The target was the bacterial toxin YoeB.

Target sequence: MQISFTPEAWEDYLYWQKFDKKMLRRINELIKDAMHEPFSGKGKPEPLKFELQGYWSRRLDQEHRLVYKVLDDSLMIIAARFHYNRLNSKN

Starting minibinder sequence: MIKEFKAIAILTNLKTGEQREIIVHVELWGSTPEIAKFGTHLLVEEFAKDPENTRIDVDVRQTN

Computed backbone of the complex, before any changes:
């Protein structure tokens, strides 16, 4: 079982570790659920569209999303802070 | 430079002796192996079915 973090995703993770440990526990809960059932379950999993097609999103809260990509035996965490709009606007 | 770390977490059920392995790959800006280890430990605690009877051992190495 493997989990990968991009540099941006890890920065998001450490932000929550420093400033809001409840959010960090939520992120870990959603990662665990996504490893078990990648396309359904907690946080209202939704496939992303257009330039983010192939990625999935789960709700952390009203403002923040966990964005990930499902690989054969692993999960790649792309972002864990803000809406995915940051990914579009940065690209 | 982006440092890459591989963290190998072993979860041992102290009642049964059963073990699970979780591998976490991290691409980091400005992180350290200690931070990667701590973050990995917090992440894998969620995977423990019986957290009060689970030992978690994390070994982290830089891969680049």
């Amino acid at each position: 079982m493997q989990i990968s973090f991009t540099p941006e995703a890890w920065e998001d993770y450490l932000y929550w570790q420093k400033f809001d440990k409840k959010m960090l526990r939520r992120i870990n809960e959603l990662i665990k659920d996504a490893m078990h059932e990648p396309f359904s379950g907690k946080g209202k999993p939704e496939p992303l569209k257009f330039e983010l097609q192939g990625y999935w999103s789960r709700r952390l809260d009203q403002e923040h999303r966990l964005v990930y990509k499902v690989l054969d035996d692993s999960l790649m965490i792309i972002a864990a802070r803000f809406h995915y709009n940051r990914l579009n606007s940065k690209n | 430079m982006i440092k890459e770390f591989k963290a190998i977490a072993i979860l041992t059920n102290l009642k049964t002796g059963e073990q699970r392995e979780i591998i976490v790959h991290v691409e980091l800006w400005g992180s350290t192996p200690e931070i990667a280890k701590f973050g990995t430990h917090l992440l894998v605690e969620e995977f423990a079915k019986d957290p009060e009877n689970t030992r978690i051992d994390v070994d982290v190495r830089q891969t680049n």

All structures and outcomes described here were computed, and none was confirmed by experiment.

## Candidate 1: V24→Y

With V24→Y engineered into it, the binder was predicted to be a looser partner than the starting design, which remained the baseline. V24, on the binder's second strand, had rested against target F5, whereas the tyrosine variant could not be placed reliably. Its neighbours, binder I23 and H25, paired backbone to backbone with a target strand, probably leaving too little room for a large ring.

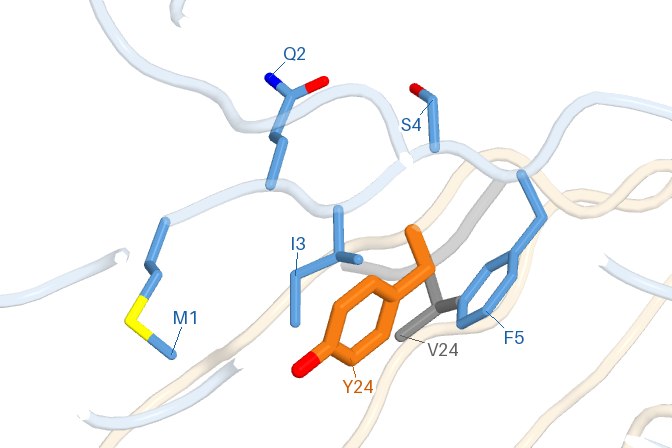
V24→Y laid onto the earlier design's pose near target I3 and F5, with the old side chain gray, the new one orange and target residues blue. Each close-up shows one of several predicted models, with close polar atoms joined by dashes; the text follows the consensus of the predictions, so the two can differ.

## Candidate 2: W29→Y

W29→Y likely left complex formation about the same, according to the prediction, and the baseline stood. In a binder loop, W29 had leaned on P7 of a target helix, while tyrosine made no consistent contact. That particular ring contact therefore seemed to contribute little.

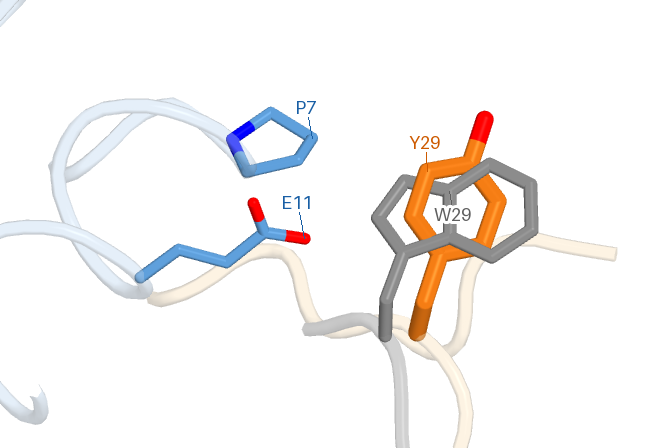
W29→Y beside target P7 and E11.

## Candidate 3: F47→V

The prediction flagged F47→V as probably looser than the baseline, so F47 stayed. From the binder's helix, phenylalanine had reached target M1, I3, K32 and M35, a largely hydrophobic patch spanning strand and helix. Valine gave no dependable binding arrangement, plausibly because it was too short to cover that patch.

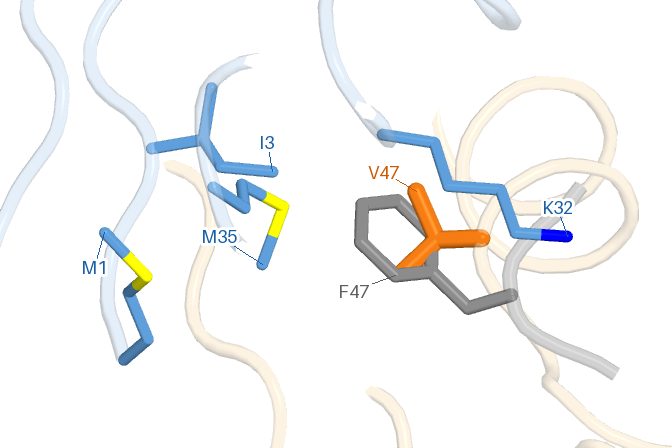
F47→V with target M1, I3, K32 and M35.

## Candidate 4: F47→Y

Once F47→Y was in the sequence, predicted affinity was lower, and the substitution was dropped. The contacts with target M1, I3, K32 and M35 gave way to an uncertain placement. Tyrosine adds only a hydroxyl, which suggested that the patch poorly tolerated extra length or polarity at the ring's tip.

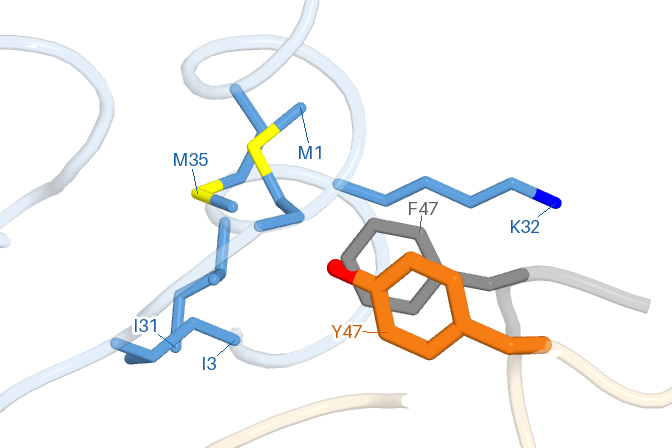
F47→Y among target M1, I3, I31, K32 and M35.

## Candidate 5: I2→V

With I2→V in place, the target was predicted to be engaged about as well as by the baseline, which kept I2. This binder loop residue had lain against target P7, and the shorter valine only grazed it. As at binder position 29, reducing a contact with P7 appeared to cost little.

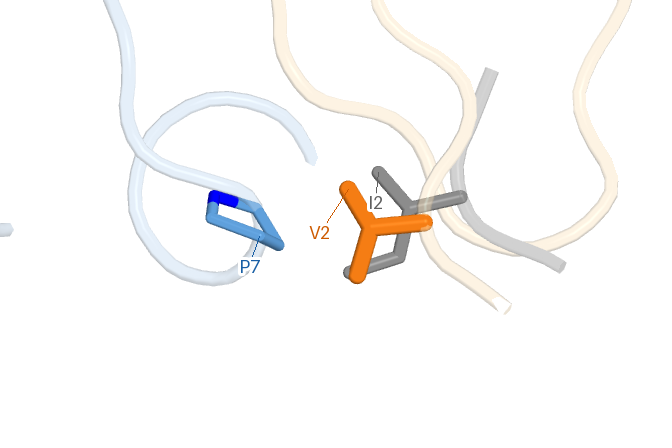
I2→V next to target P7.

## Candidate 6: L43→H

Introducing L43→H gave the target a looser predicted partner, and leucine was retained. On the binder's helix, L43 had nestled among target I3, F5, N28 and I31, but the histidine variant had no well-defined position. A polar ring probably suited this mostly nonpolar pocket poorly, since buried nitrogens need hydrogen-bond partners.

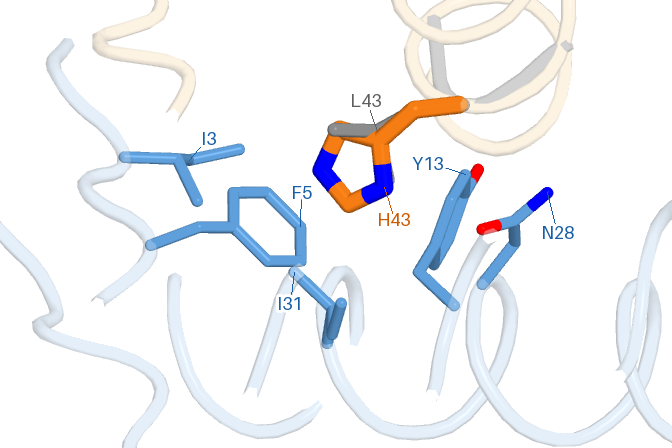
L43→H laid onto the earlier design's pose, with target I3, F5, Y13, N28 and I31.

## Candidate 7: F38→T

F38→T was predicted to favor complex formation, and it became the new baseline. F38, on the binder's helix, had pressed against target Q17, which threonine only brushed. A small polar side chain may have suited the neighbourhood of a glutamine better than a bulky ring, although the contacts alone did not explain the gain.

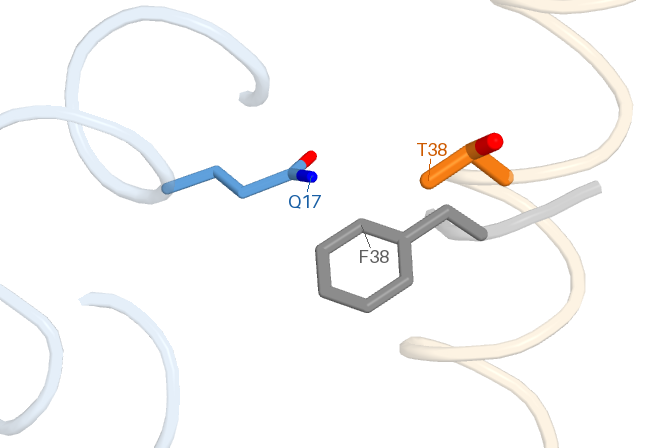
F38→T beside target Q17.

## Candidate 8: G39→N

G39→N was flagged as probably looser than the baseline in the computed ranking and was set aside. G39, in the binder's helix, had skimmed target W10, Y13 and Q17. Asparagine made fuller contact with Y13 and Q17, but binder L42 lost its own contact with target Q17. Adding a side chain where the helices approached closely may have nudged them apart.

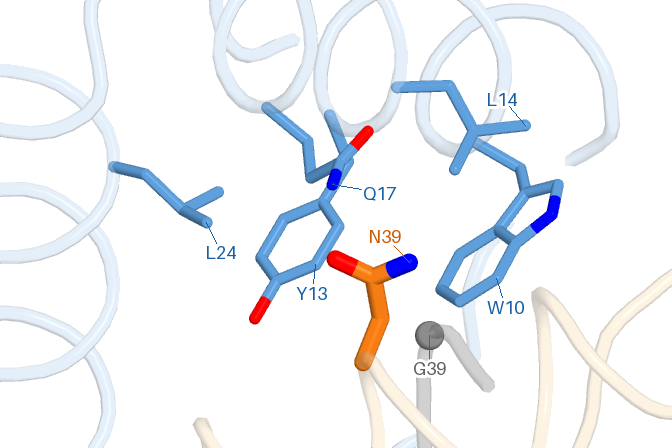
G39→N facing target W10, Y13, L14, Q17 and L24.

## Candidate 9: E46→Y

After E46→Y entered the sequence, computed affinity fell, so the baseline kept E46. This glutamate on the binder's helix had lain against target N28 and K32. Tyrosine instead met target R25, N28 and E29 and hydrogen-bonded to the backbone of R25. The new contacts apparently did not compensate for removing a negative charge near the positive K32.

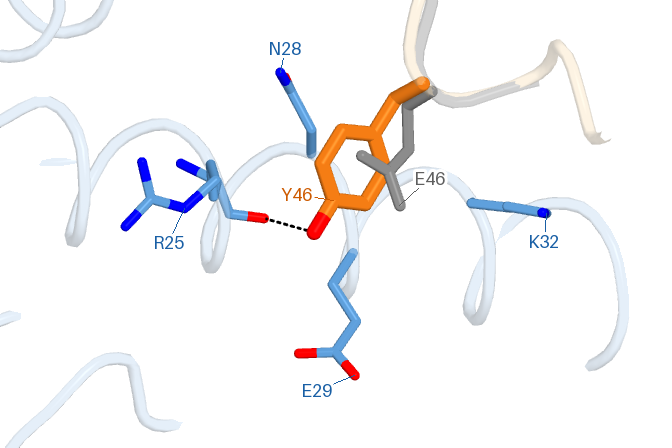
E46→Y with target R25, N28, E29 and K32.

## Candidate 10: I22→M

With I22→M, modelled engagement of the target was worse, and the baseline held. I22, on the binder's second strand, had sat against target M1, whereas methionine made only glancing contact with M1 and I3. Binder E27 gained contact with target T6, but binder I35 and E46 lost their packing against target L14 and K32, respectively. Replacing a branched, strand-favoring residue with a flexible one may have shifted how the binder sat.

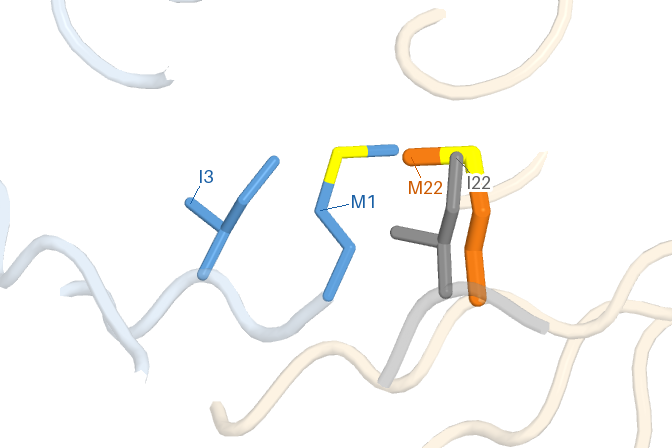
I22→M near target M1 and I3.

## Candidate 11: F47→E

Building F47→E into the binder made it a far looser partner in the prediction, and it was discarded. Phenylalanine had covered target M1, I3, K32 and M35, while glutamate yielded no trustworthy complex. Any attraction to K32 was probably outweighed by the cost of putting a charge against hydrophobic side chains.

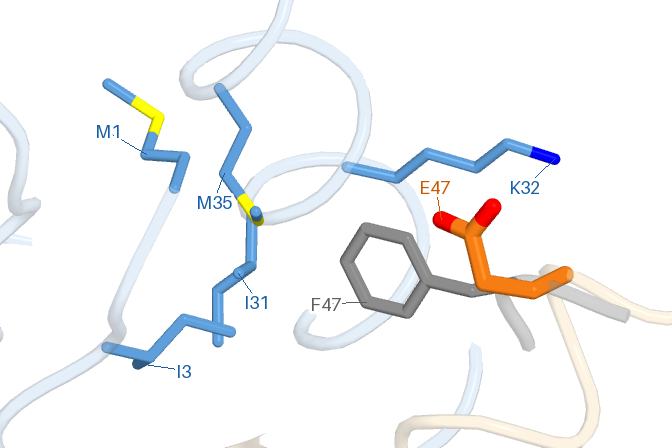
F47→E among target M1, I3, I31, K32 and M35.

## Candidate 12: F47→W

F47→W was expected to strongly disfavor complex formation, so F47 again stayed. Its fit against target M1, I3, K32 and M35 was replaced by an unresolved binding arrangement. Tryptophan is also aromatic and largely nonpolar, so its greater bulk or different shape was the likely difficulty.

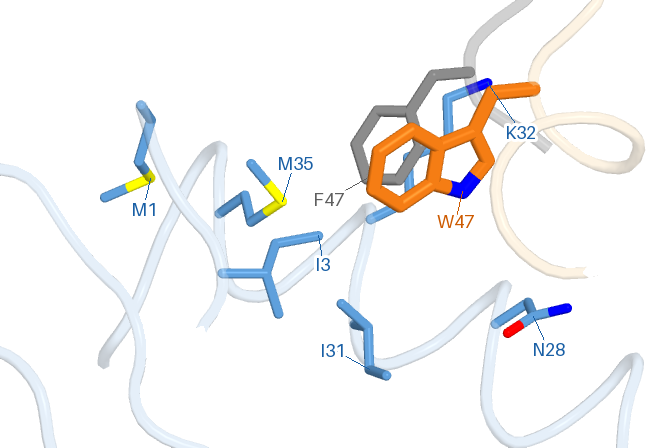
F47→W with target M1, I3, N28, I31, K32 and M35.

## Candidate 13: A36→V

The prediction flagged A36→V as probably far tighter than the baseline, and F38→T + A36→V was carried forward. At this position on the binder's helix, alanine and valine both touched target W10 only lightly. Farther along, however, binder L42 gained contact with target L24, and the backbone of binder L43 gained a hydrogen bond to target Y13. The larger side chain may have acted indirectly by seating the helix better.

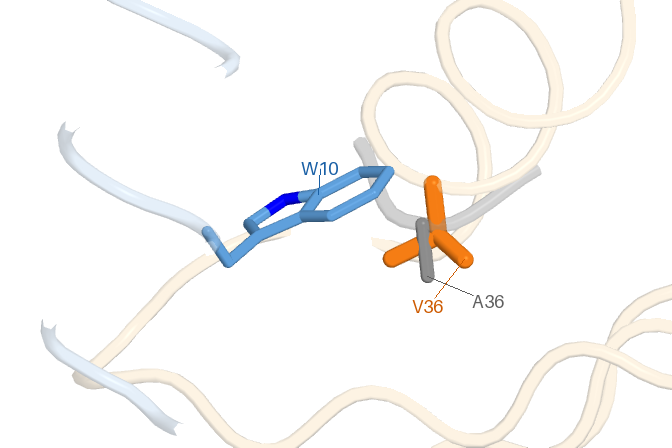
A36→V beside target W10.

## Candidate 14: E46→L

Once E46→L was present, predicted affinity was much lower, and the substitution was not kept. Leucine preserved the contacts with target N28 and E29 and the hydrogen bond from its own backbone to target K32, but no longer packed against that lysine. The recently gained contacts with target L24 and Y13 also disappeared. Like tyrosine, leucine is uncharged, strengthening the inference that this position benefited from an acid near K32.

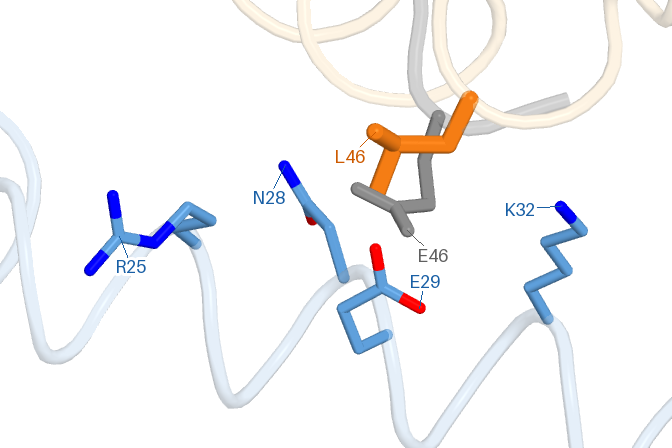
E46→L facing target R25, N28, E29 and K32.

## Candidate 15: F47→Y

With F47→Y now added to F38→T + A36→V, the target was predicted to be engaged far worse, and the baseline was unchanged. Tyrosine still reached target M1 and K32 but lost I3 and M35. The hydrogen bond to target Y13 also moved from the backbone of binder L43 to that of G39. The hydroxyl seemed to keep the ring from settling into the hydrophobic patch, consistent with the earlier tyrosine result.

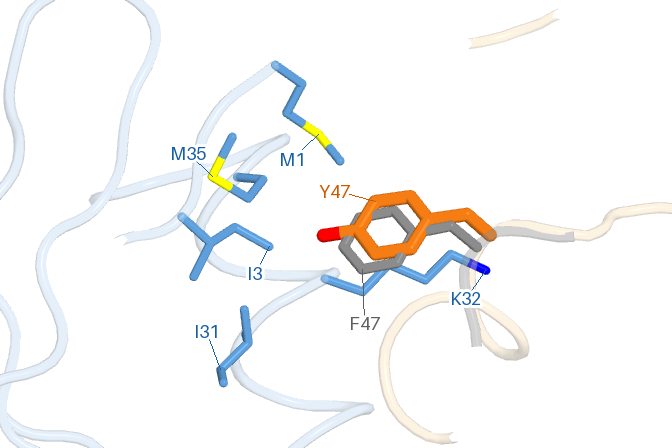
F47→Y near target M1, I3, I31, K32 and M35.

## Candidate 16: V24→I

Engineering V24→I into the binder produced a looser modelled partner, so valine remained. Isoleucine kept the contact with target F5 and added target I3, but binder L43 lost its backbone hydrogen bond to target Y13. Together with the tyrosine result at position 24, this suggested a space where even one extra carbon disturbed the fit.

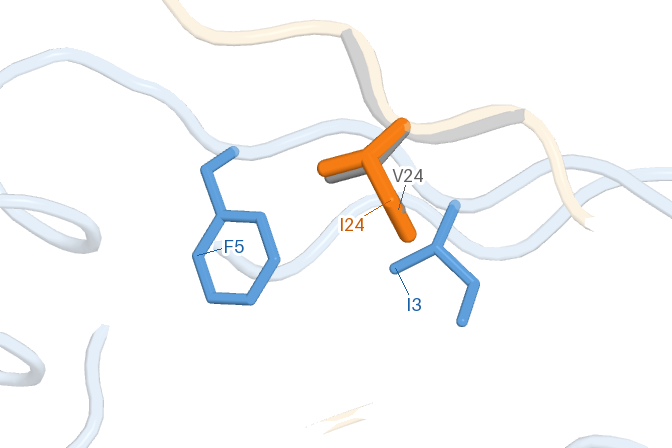
V24→I beside target I3 and F5.

## Candidate 17: L43→F

L43→F was computed to weigh heavily against complex formation and was left out. Leucine had contacted target F5, N28 and I31, with its backbone bonded to target Y13, whereas the phenylalanine variant found no reliable placement. Both a polar and a nonpolar ring had now fared worse here, so shape probably mattered as well as hydrophobicity.

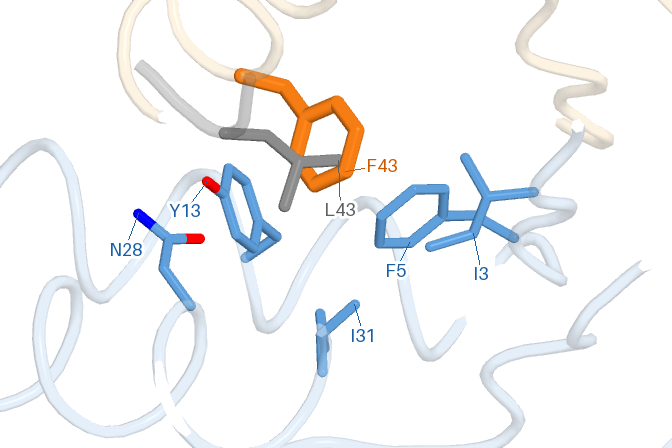
L43→F among target I3, F5, Y13, N28 and I31.

## Candidate 18: L28→S

L28→S was flagged by the prediction as probably far tighter than the baseline and was adopted. L28, at the end of the binder's second strand, had rested on target W10, which serine scarcely reached. Instead, binder S31 formed a hydrogen bond to W10, while binder E27 and W29 gained contacts with target T6 and E8, respectively. Removing bulk may have let the adjoining loop settle closer to the target.

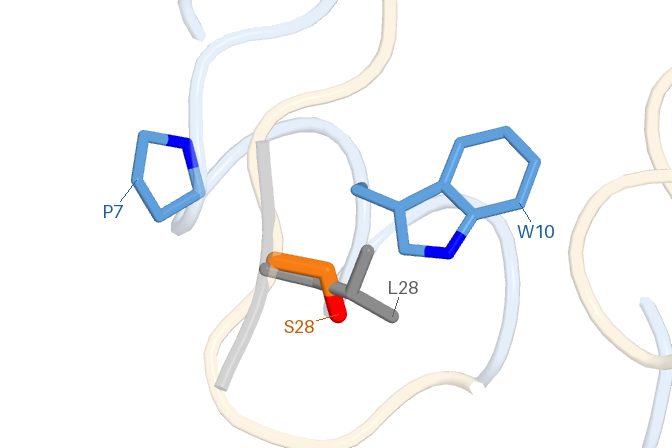
L28→S near target P7 and W10.

## What the predictions favored

The best design carried L28→S + A36→V + F38→T. It ranked far above the starting design, and its interface was predicted with confidence.

Final sequence: MIKEFKAIAILTNLKTGEQREIIVHVESWGSTPEIVKTGTHLLVEEFAKDPENTRIDVDVRQTN

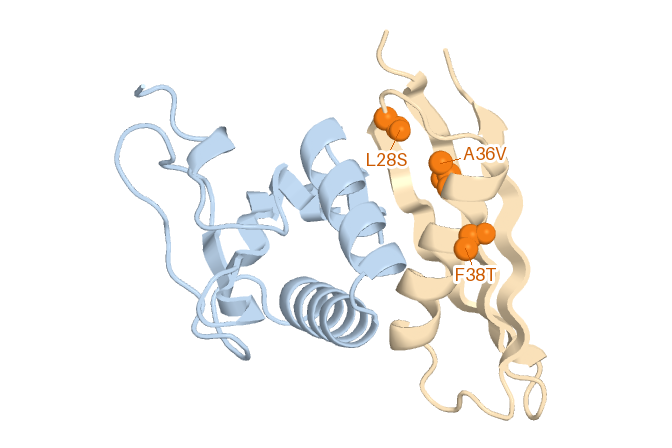
The whole final complex, with the target pale blue, the binder pale orange and the side chains that differ from the start as orange spheres.

The predictions favored a binder that paired a strand with the target's N-terminal strand and laid a helix alongside. Binder I23, H25 and E27 supplied the backbone hydrogen bonds to target M1, I3 and F5. The hydrophobic centre called for closely fitted binder side chains: a compact valine at 24 against target F5, leucine at 43 against target I3, F5 and I31, and phenylalanine at 47 against target I3, K32 and M35. Glutamate was preferred at binder position 46, probably for its charge near target K32.

Facing target W10, Y13 and Q17, the predictions favored modestly sized binder residues: serine at 28, valine rather than alanine at 36, threonine at 38 and glycine at 39. Binder positions 2 and 29 tolerated the conservative substitutions tried. The changes to avoid in the binder were methionine at 22, extra bulk at 24, asparagine at 39, rings at 43, uncharged replacements at 46, and smaller, larger or more polar side chains at 47.